The target is nicotinamide-nucleotide adenylyltransferase from Thermoproteaceae, or possibly one domain of it: MRPLFIGRFQPVHLGHLSAIEWVLKQDGVDRVIVGIGSSNQSFTFKNPFTAGERIDMLTEALDSINVKYSICTIPDTGGLASIWFSYVRNYCPSFDLIYSNDEFTRLALSYWKIPVFNTPLFNKEKLSGTNIRLLMALGKKEWTSLVPEPVREFIERINGVERVRKLAVIEGVVKE

The starting design is a 72-residue minibinder: SRREKLEEAKKITEAIIEKLAKAGFKSFKMLKEAEGAGDKELAEILEEIIEELMKAQIKYVKILKKIEKLLS

The predicted pose of the binder on its target:
Amino acid sequence: MRPLFIGRFQPVHLGHLSAIEWVLKQDGVDRVIVGIGSSNQSFTFKNPFTAGERIDMLTEALDSINVKYSICTIPDTGGLASIWFSYVRNYCPSFDLIYSNDEFTRLALSYWKIPVFNTPLFNKEKLSGTNIRLLMALGKKEWTSLVPEPVREFIERINGVERVRKLAVIEGVVKE
Amino acid sequence: SRREKLEEAKKITEAIIEKLAKAGFKSFKMLKEAEGAGDKELAEILEEIIEELMKAQIKYVKILKKIEKLLS
């Protein structure tokens, strides 16, 4: 069994790793396919990191916990959500079932009777991409404890906190 | 206290969401086996089980969001 776990990973965080580990513990799972949704979105507050940056962060995080995985990227359909499953099939390796904790993904795929389940939700109040990006934009160091150490190092190396802060100011999320 | 009861309700809801996720995985694995064996009747039952499990999980995720809003 090869589950596909879909998320945006903006950025990948410890809740994502816990969910992926949970999927790998299910009987008969030999690897997880990690699908990066909205892979064609970047340089917005909601989606600050490019698909390539998200691939690098996921690779470092998943290698650090020594699990079997494949990574794929799935672009948005530009508002044609009814065809998004064809993009999943086009861009993803072979998979058997889908996990996602994203409500839109669940709704879009369930329209075509494609079953999508949540994984267990791990510390959802703190471990969300939205909370992490907001902490970065507010200059609060708490985000560093919510991501894997290799991911923290990557984000600092690319000056990612400053990118998120500038995007938050541009979009009116925070004041300068 | 109300907060302690809300925290307990949150734990109950989280446990249900996990059990539904496990049941979904097992049901889907059984569905693939039934399809490979040509057992159409079992496959139809398992498809119905999967649909109901997914509907239930959506409902409990919404309940969890309500609980978290009251705790915030």

The site on the target consists mostly of loops, notably the stretch from Lys113 to Glu125 and a patch around Met1, Asp27 and Asp96. Target helices supply Trp22, Glu103 and Arg106, and Leu97 and Tyr99 lie in strand structure. The binder's first helix lies against target Trp22 and the Met1 patch, while its second runs past target Pro115, Phe117, Asn118 and Arg106. All structures and effects described here come from computation, and none has been measured in the laboratory. Each design is compared with the current lead, which at first is the starting design.

The first design has leucine in place of Ala21, a first-helix residue that rests against target Trp22. The change is predicted to be very harmful, and no reliable binding arrangement emerges. The helix probably approaches the tryptophan so closely that a methyl group fits where a branched side chain cannot. Alanine stays.

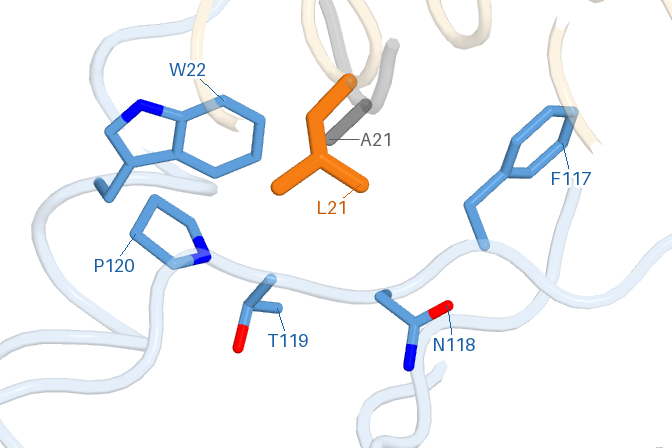
Leucine in place of binder Ala21 near target Trp22 and Pro120, with the old side chain gray, the new one orange and target residues blue. Here and below, any dashes link polar atoms that lie close in one sampled model; some don't hold up in repeat predictions, and the text doesn't count them.

The next design combines glutamine in place of Met54 with arginine in place of Lys62, both on the second helix. Met54 lies against target Pro115 and Phe117, whereas Lys62 has no lasting partner. The predicted effect is positive, and this design becomes the current lead. Gln54 keeps the proline contact and forms a hydrogen bond to the backbone of target Val116, while Arg62 makes a salt bridge with target Glu103. Packing also shifts elsewhere, bringing binder Ile17 onto target Leu121. Either new polar interaction could account for the gain, so neither change can be credited alone.

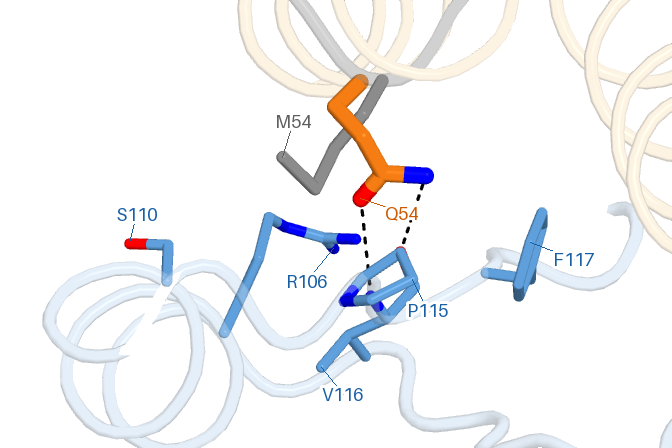
Glutamine in place of binder Met54, with target Arg106, Pro115, Val116 and Phe117.

Isoleucine in place of Glu18 is then paired with methionine in place of Arg62. Glu18, on the first helix, touches target Pro120, and Arg62 pairs with target Glu103. This design is predicted to bind much worse and is dropped. It cannot be placed on the target with confidence. Methionine cannot form the salt bridge, and isoleucine replaces a flexible polar side chain with a stiffer nonpolar one, but their shares of the loss are unknown.

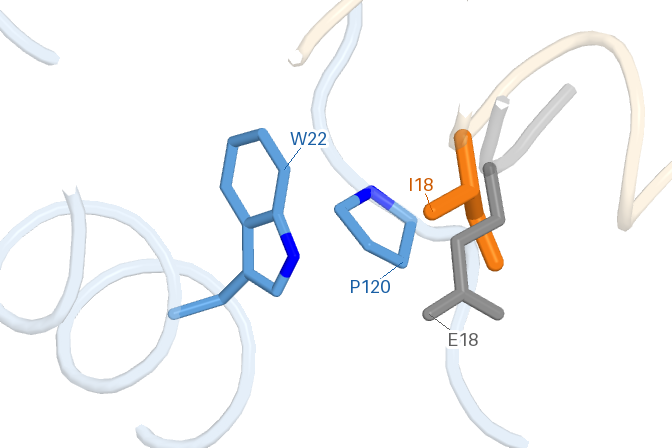
Isoleucine in place of binder Glu18, beside target Trp22 and Pro120.

Valine in place of Ile50 shortens a second-helix residue that leans on target Phe117. The change is predicted to be harmless but brings no gain, so isoleucine remains. Val50 touches both Pro115 and Phe117 of the target, suggesting that a slightly smaller hydrophobic group covers these rings adequately.

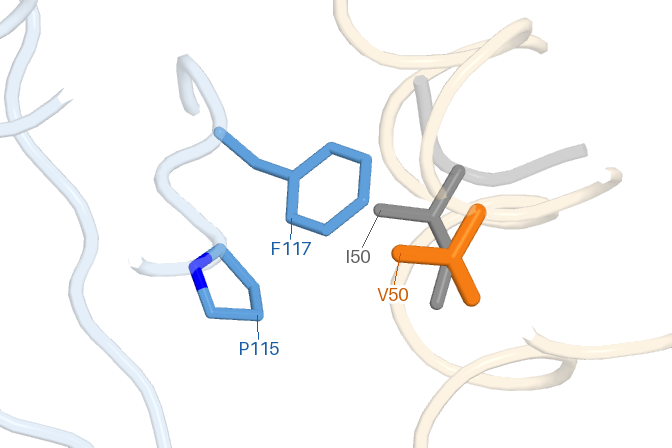
Valine in place of binder Ile50, with target Pro115 and Phe117.

Another design puts aspartate in place of Gln54, which contacts target Pro115 and hydrogen bonds to the backbone of target Val116. The predicted effect is strongly negative, with no dependable model of the complex, and glutamine is kept. Aspartate is shorter, and its charged side chain cannot donate a hydrogen bond. It may fall short of the backbone while leaving a poorly solvated charge beside nonpolar rings.

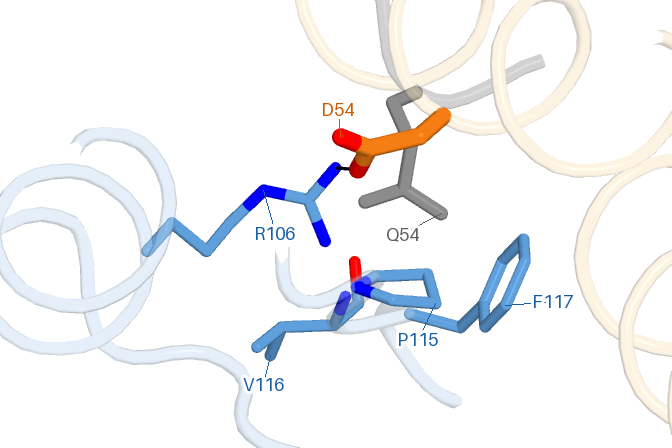
Aspartate in place of binder Gln54, near target Arg106, Pro115, Val116 and Phe117.

On the first helix, leucine in place of Glu14 alters a residue with no consistent target contact. This design is predicted to bind better and becomes the current lead. Leu14 only grazes target Leu121, so the contacts do not readily explain the improvement.

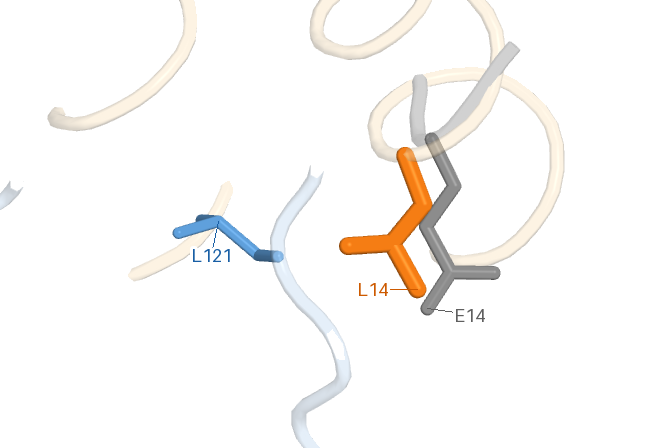
Leucine in place of binder Glu14, with target Leu121.

Methionine in place of Glu18 comes together with glutamate in place of Arg62. In the current lead, Glu18 rests on target Pro120, and Arg62 makes only marginal contact with target Glu103. The pair is predicted to be very harmful and is not carried forward. No well-defined complex results. Glu62 would plausibly repel target Glu103, although the loss of Glu18 could matter as much.

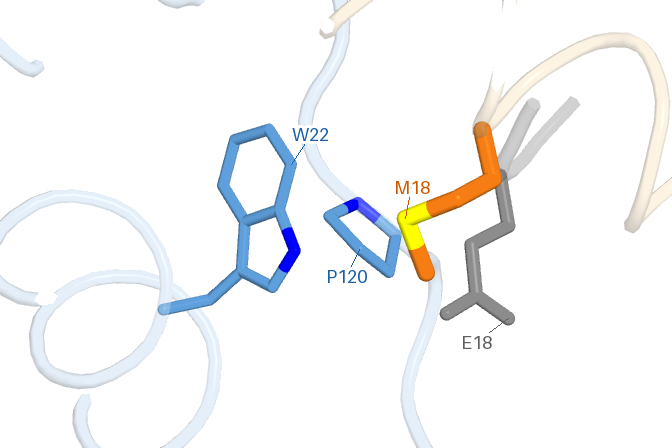
Methionine in place of binder Glu18, beside target Trp22 and Pro120.

Threonine in place of Ile17 introduces a hydroxyl group where the first helix meets target Leu121. The predicted effect is neutral, and the current lead stands. Thr17 preserves that contact, and binder Glu68 gains a hydrogen bond to target Asn123. Threonine branches as isoleucine does and retains a methyl group, which may be all this contact requires.

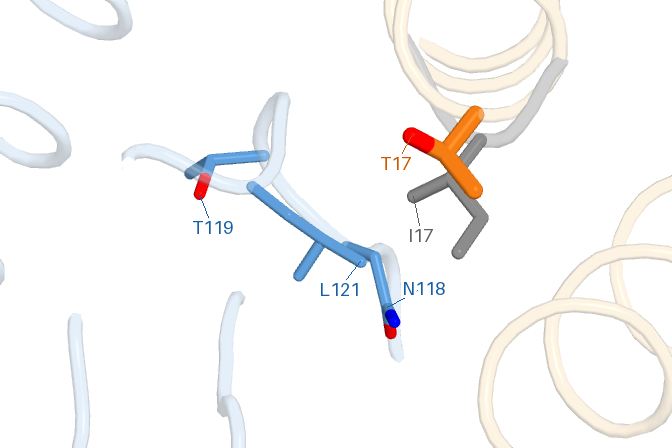
Threonine in place of binder Ile17, with target Asn118, Thr119 and Leu121.

Further along the first helix, a design has valine in place of Phe25, whose ring touches target Met1, Gln26, Asp27 and Val29. It is predicted to bind far worse, and its position on the target becomes uncertain. Valine is probably too short to span the residues that the broad ring reaches at once. Phenylalanine is retained.

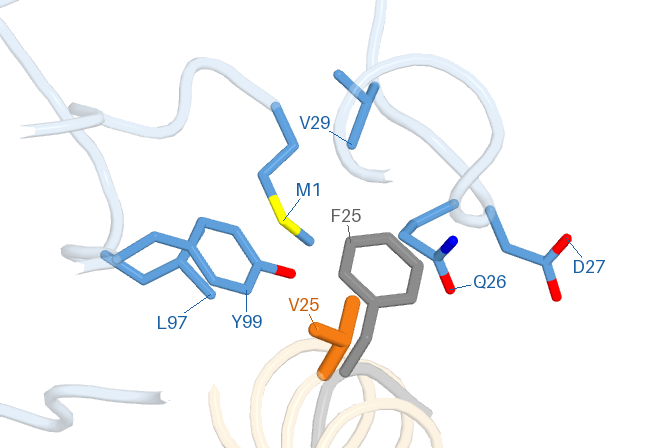
Valine in place of binder Phe25, among target Met1, Gln26, Asp27 and Val29.

One turn away, valine in place of Phe28 removes a ring that contacts target Met1, Asp96, Leu97 and Phe117. The change is predicted to be very helpful and enters the current lead. Val28 sits against target Met1, Leu97 and Pro115. Binder Lys32 regains the salt bridge to target Asp96 that it had at the start, and binder Gln57 now touches target Phe117. A compact hydrophobic group seems to fit this spot while letting other side chains settle against the target.

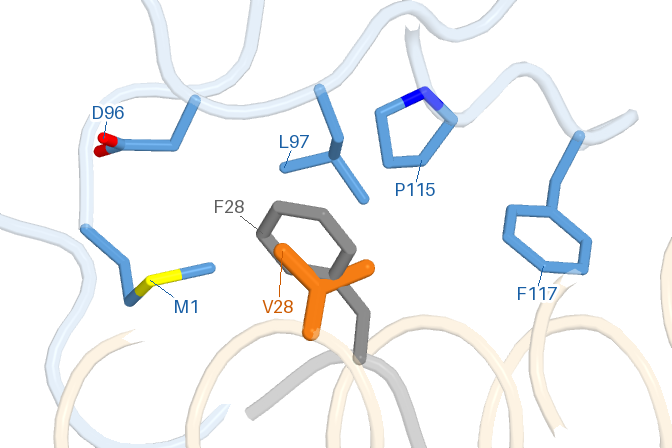
Valine in place of binder Phe28, with target Met1, Asp96, Leu97 and Pro115.

The following design has serine in place of Gln57 on the second helix. The glutamine lies against target Phe117 and Asn118, and hydrogen bonds to target Arg106 and the Asn118 backbone. The predicted effect is strongly negative, so the change is discarded. Ser57 hydrogen bonds to Asn118 but loses the other interactions, and binder Ile58 parts from target Arg106. Serine appears too short to link the target's helix and loop as glutamine does.

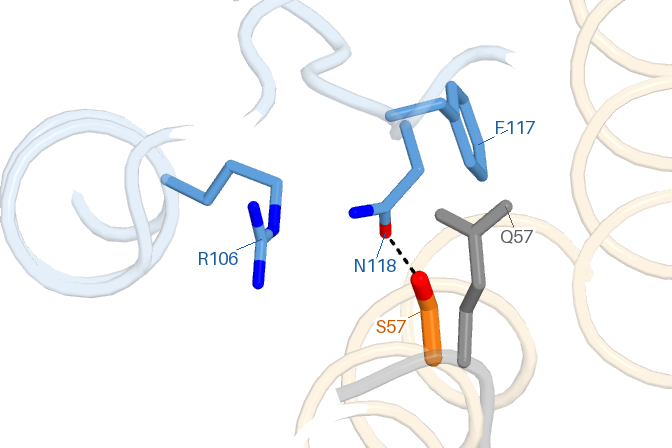
Serine in place of binder Gln57, with target Arg106, Phe117 and Asn118.

Leucine in place of Gln57 alters the same link to target Arg106, Phe117 and Asn118. This too is predicted to be very harmful, yielding no trustworthy bound structure, and glutamine stays. Leucine offers similar bulk but no side-chain hydrogen bonds. Taken with the serine result, this suggests that the position needs both reach and a polar tip.

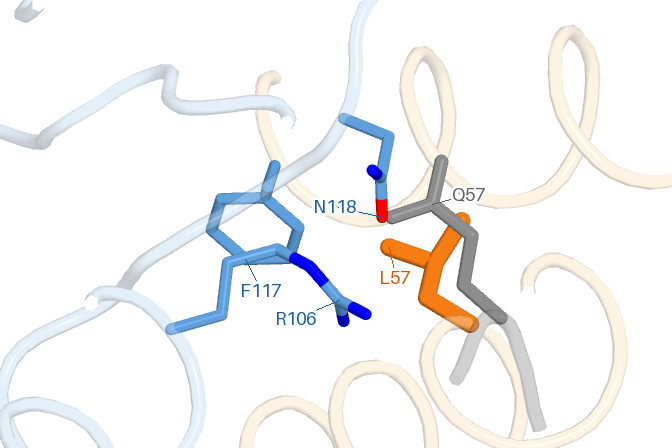
Leucine in place of binder Gln57, near target Arg106, Phe117 and Asn118.

Back on the first helix, a design carries tyrosine in place of Val28, which touches target Met1, Leu97 and Pro115. It is predicted to bind worse and is set aside. Tyr28 keeps those partners and adds a hydrogen bond to the backbone of target Asp96, but binder Lys32 loses its salt bridge to that aspartate. The bridge was also absent just before valine replaced phenylalanine, so a large ring here may make it harder to maintain.

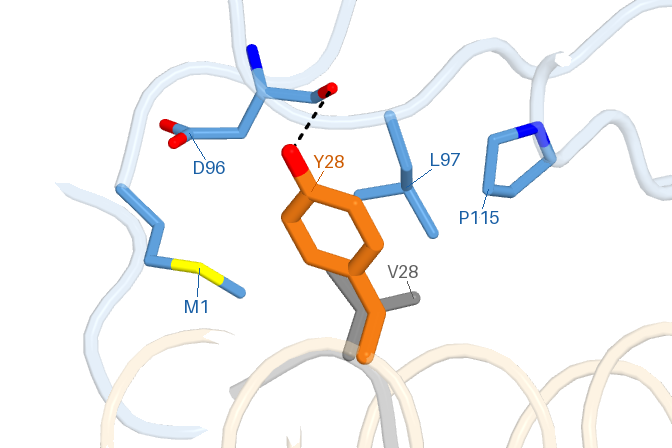
Tyrosine in place of binder Val28, with target Met1, Asp96, Leu97 and Pro115.

Leucine in place of Ile50 moves the branch point of a side chain that now contacts both Pro115 and Phe117 of the target. Predicted binding is about the same, and isoleucine is kept. Leu50 touches the same residues, while binder Glu18 gains a hydrogen bond to target Trp22. As with valine, the exact shape of the aliphatic group seems to matter little.

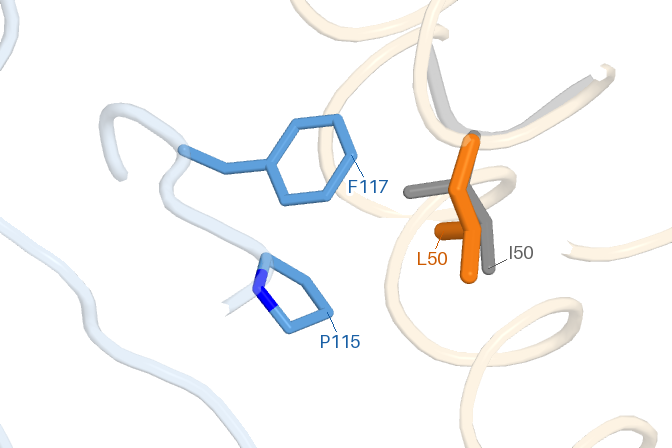
Leucine in place of binder Ile50, beside target Pro115 and Phe117.

A turn earlier on the second helix, a design has tryptophan in place of Glu47, which only brushes target Lys113. The change is predicted to be helpful, making this design the current lead. Trp47 lies across target Lys113, Ile114 and Pro115, although binder Gln54 gives up its contact with the proline. The large indole ring probably extends the interface over loop surface that glutamate left mostly uncovered.

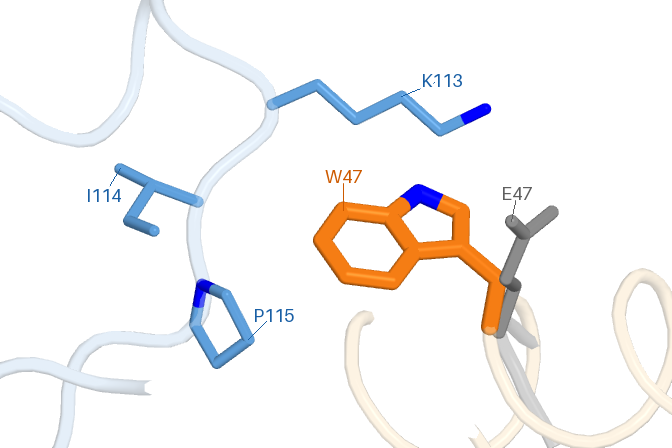
Tryptophan in place of binder Glu47, with target Lys113, Ile114 and Pro115.

Asparagine in place of Val28 puts an amide where valine meets target Met1, Leu97 and Pro115. The predicted effect is large and negative, and valine remains. Asn28 hydrogen bonds to the backbone of target Asp96 and still touches Leu97, but no longer contacts Met1 or Pro115. Binder Gln54 and Ile58 also lose their contacts with target Arg106. The new hydrogen bond apparently cannot repay the cost of setting a polar group among hydrophobic neighbors.

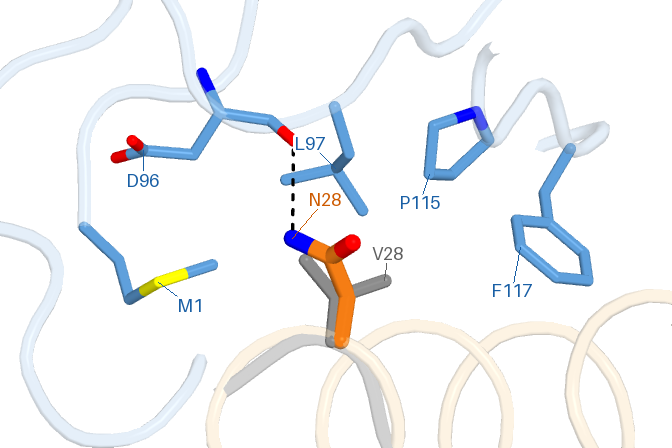
Asparagine in place of binder Val28, near target Met1, Asp96, Leu97 and Pro115.

The best design overall is the one that introduces Trp47: SRREKLEEAKKITLAIIEKLAKAGFKSVKMLKEAEGAGDKELAEILWEIIEELQKAQIKYVRILKKIEKLLS

It carries leucine in place of Glu14, valine in place of Phe28, tryptophan in place of Glu47, glutamine in place of Met54 and arginine in place of Lys62. It is predicted to bind far better than the starting design, and its interface is modelled with confidence.

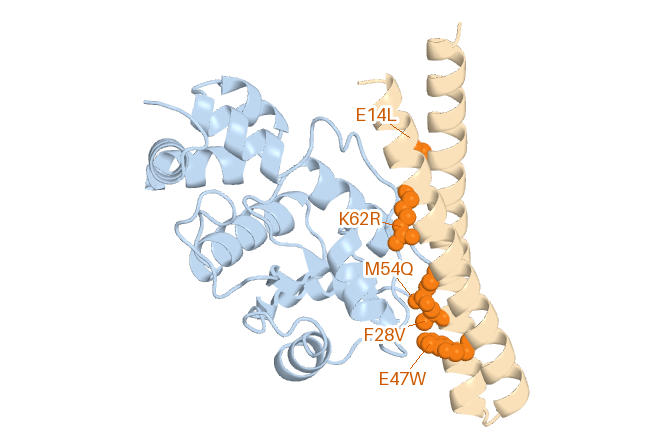
The whole final complex, with the target pale blue, the binder pale orange and the side chains that differ from the start as orange spheres.

On the binder's first helix, the predictions favor nonpolar side chains of closely matched size: alanine at 21 against target Trp22, phenylalanine at 25 across target Met1 and Val29, and valine at 28 against target Leu97 and Pro115. Leucine is preferred to glutamate at 14, for unclear reasons, and position 17 accepts isoleucine or threonine.

On the second helix, they favor glutamine at 54 and 57, long and polar enough to hydrogen bond to the target backbone at Val116 and Asn118 and to engage target Arg106. Tryptophan at 47 adds coverage of the same loop, and isoleucine, valine or leucine serves at 50. Around this core, the modelled complex pairs binder Lys29 with target Asp27, binder Lys32 with target Asp96, and binder Arg62 and Lys65 with target Glu103.

The predictions argue against added bulk at binder position 21, a small side chain at 25, an aromatic or polar one at 28, aspartate at 54, and a short or nonpolar one at 57. They also disfavor making position 18 hydrophobic while removing the positive charge at 62, changes that are seen only in combination.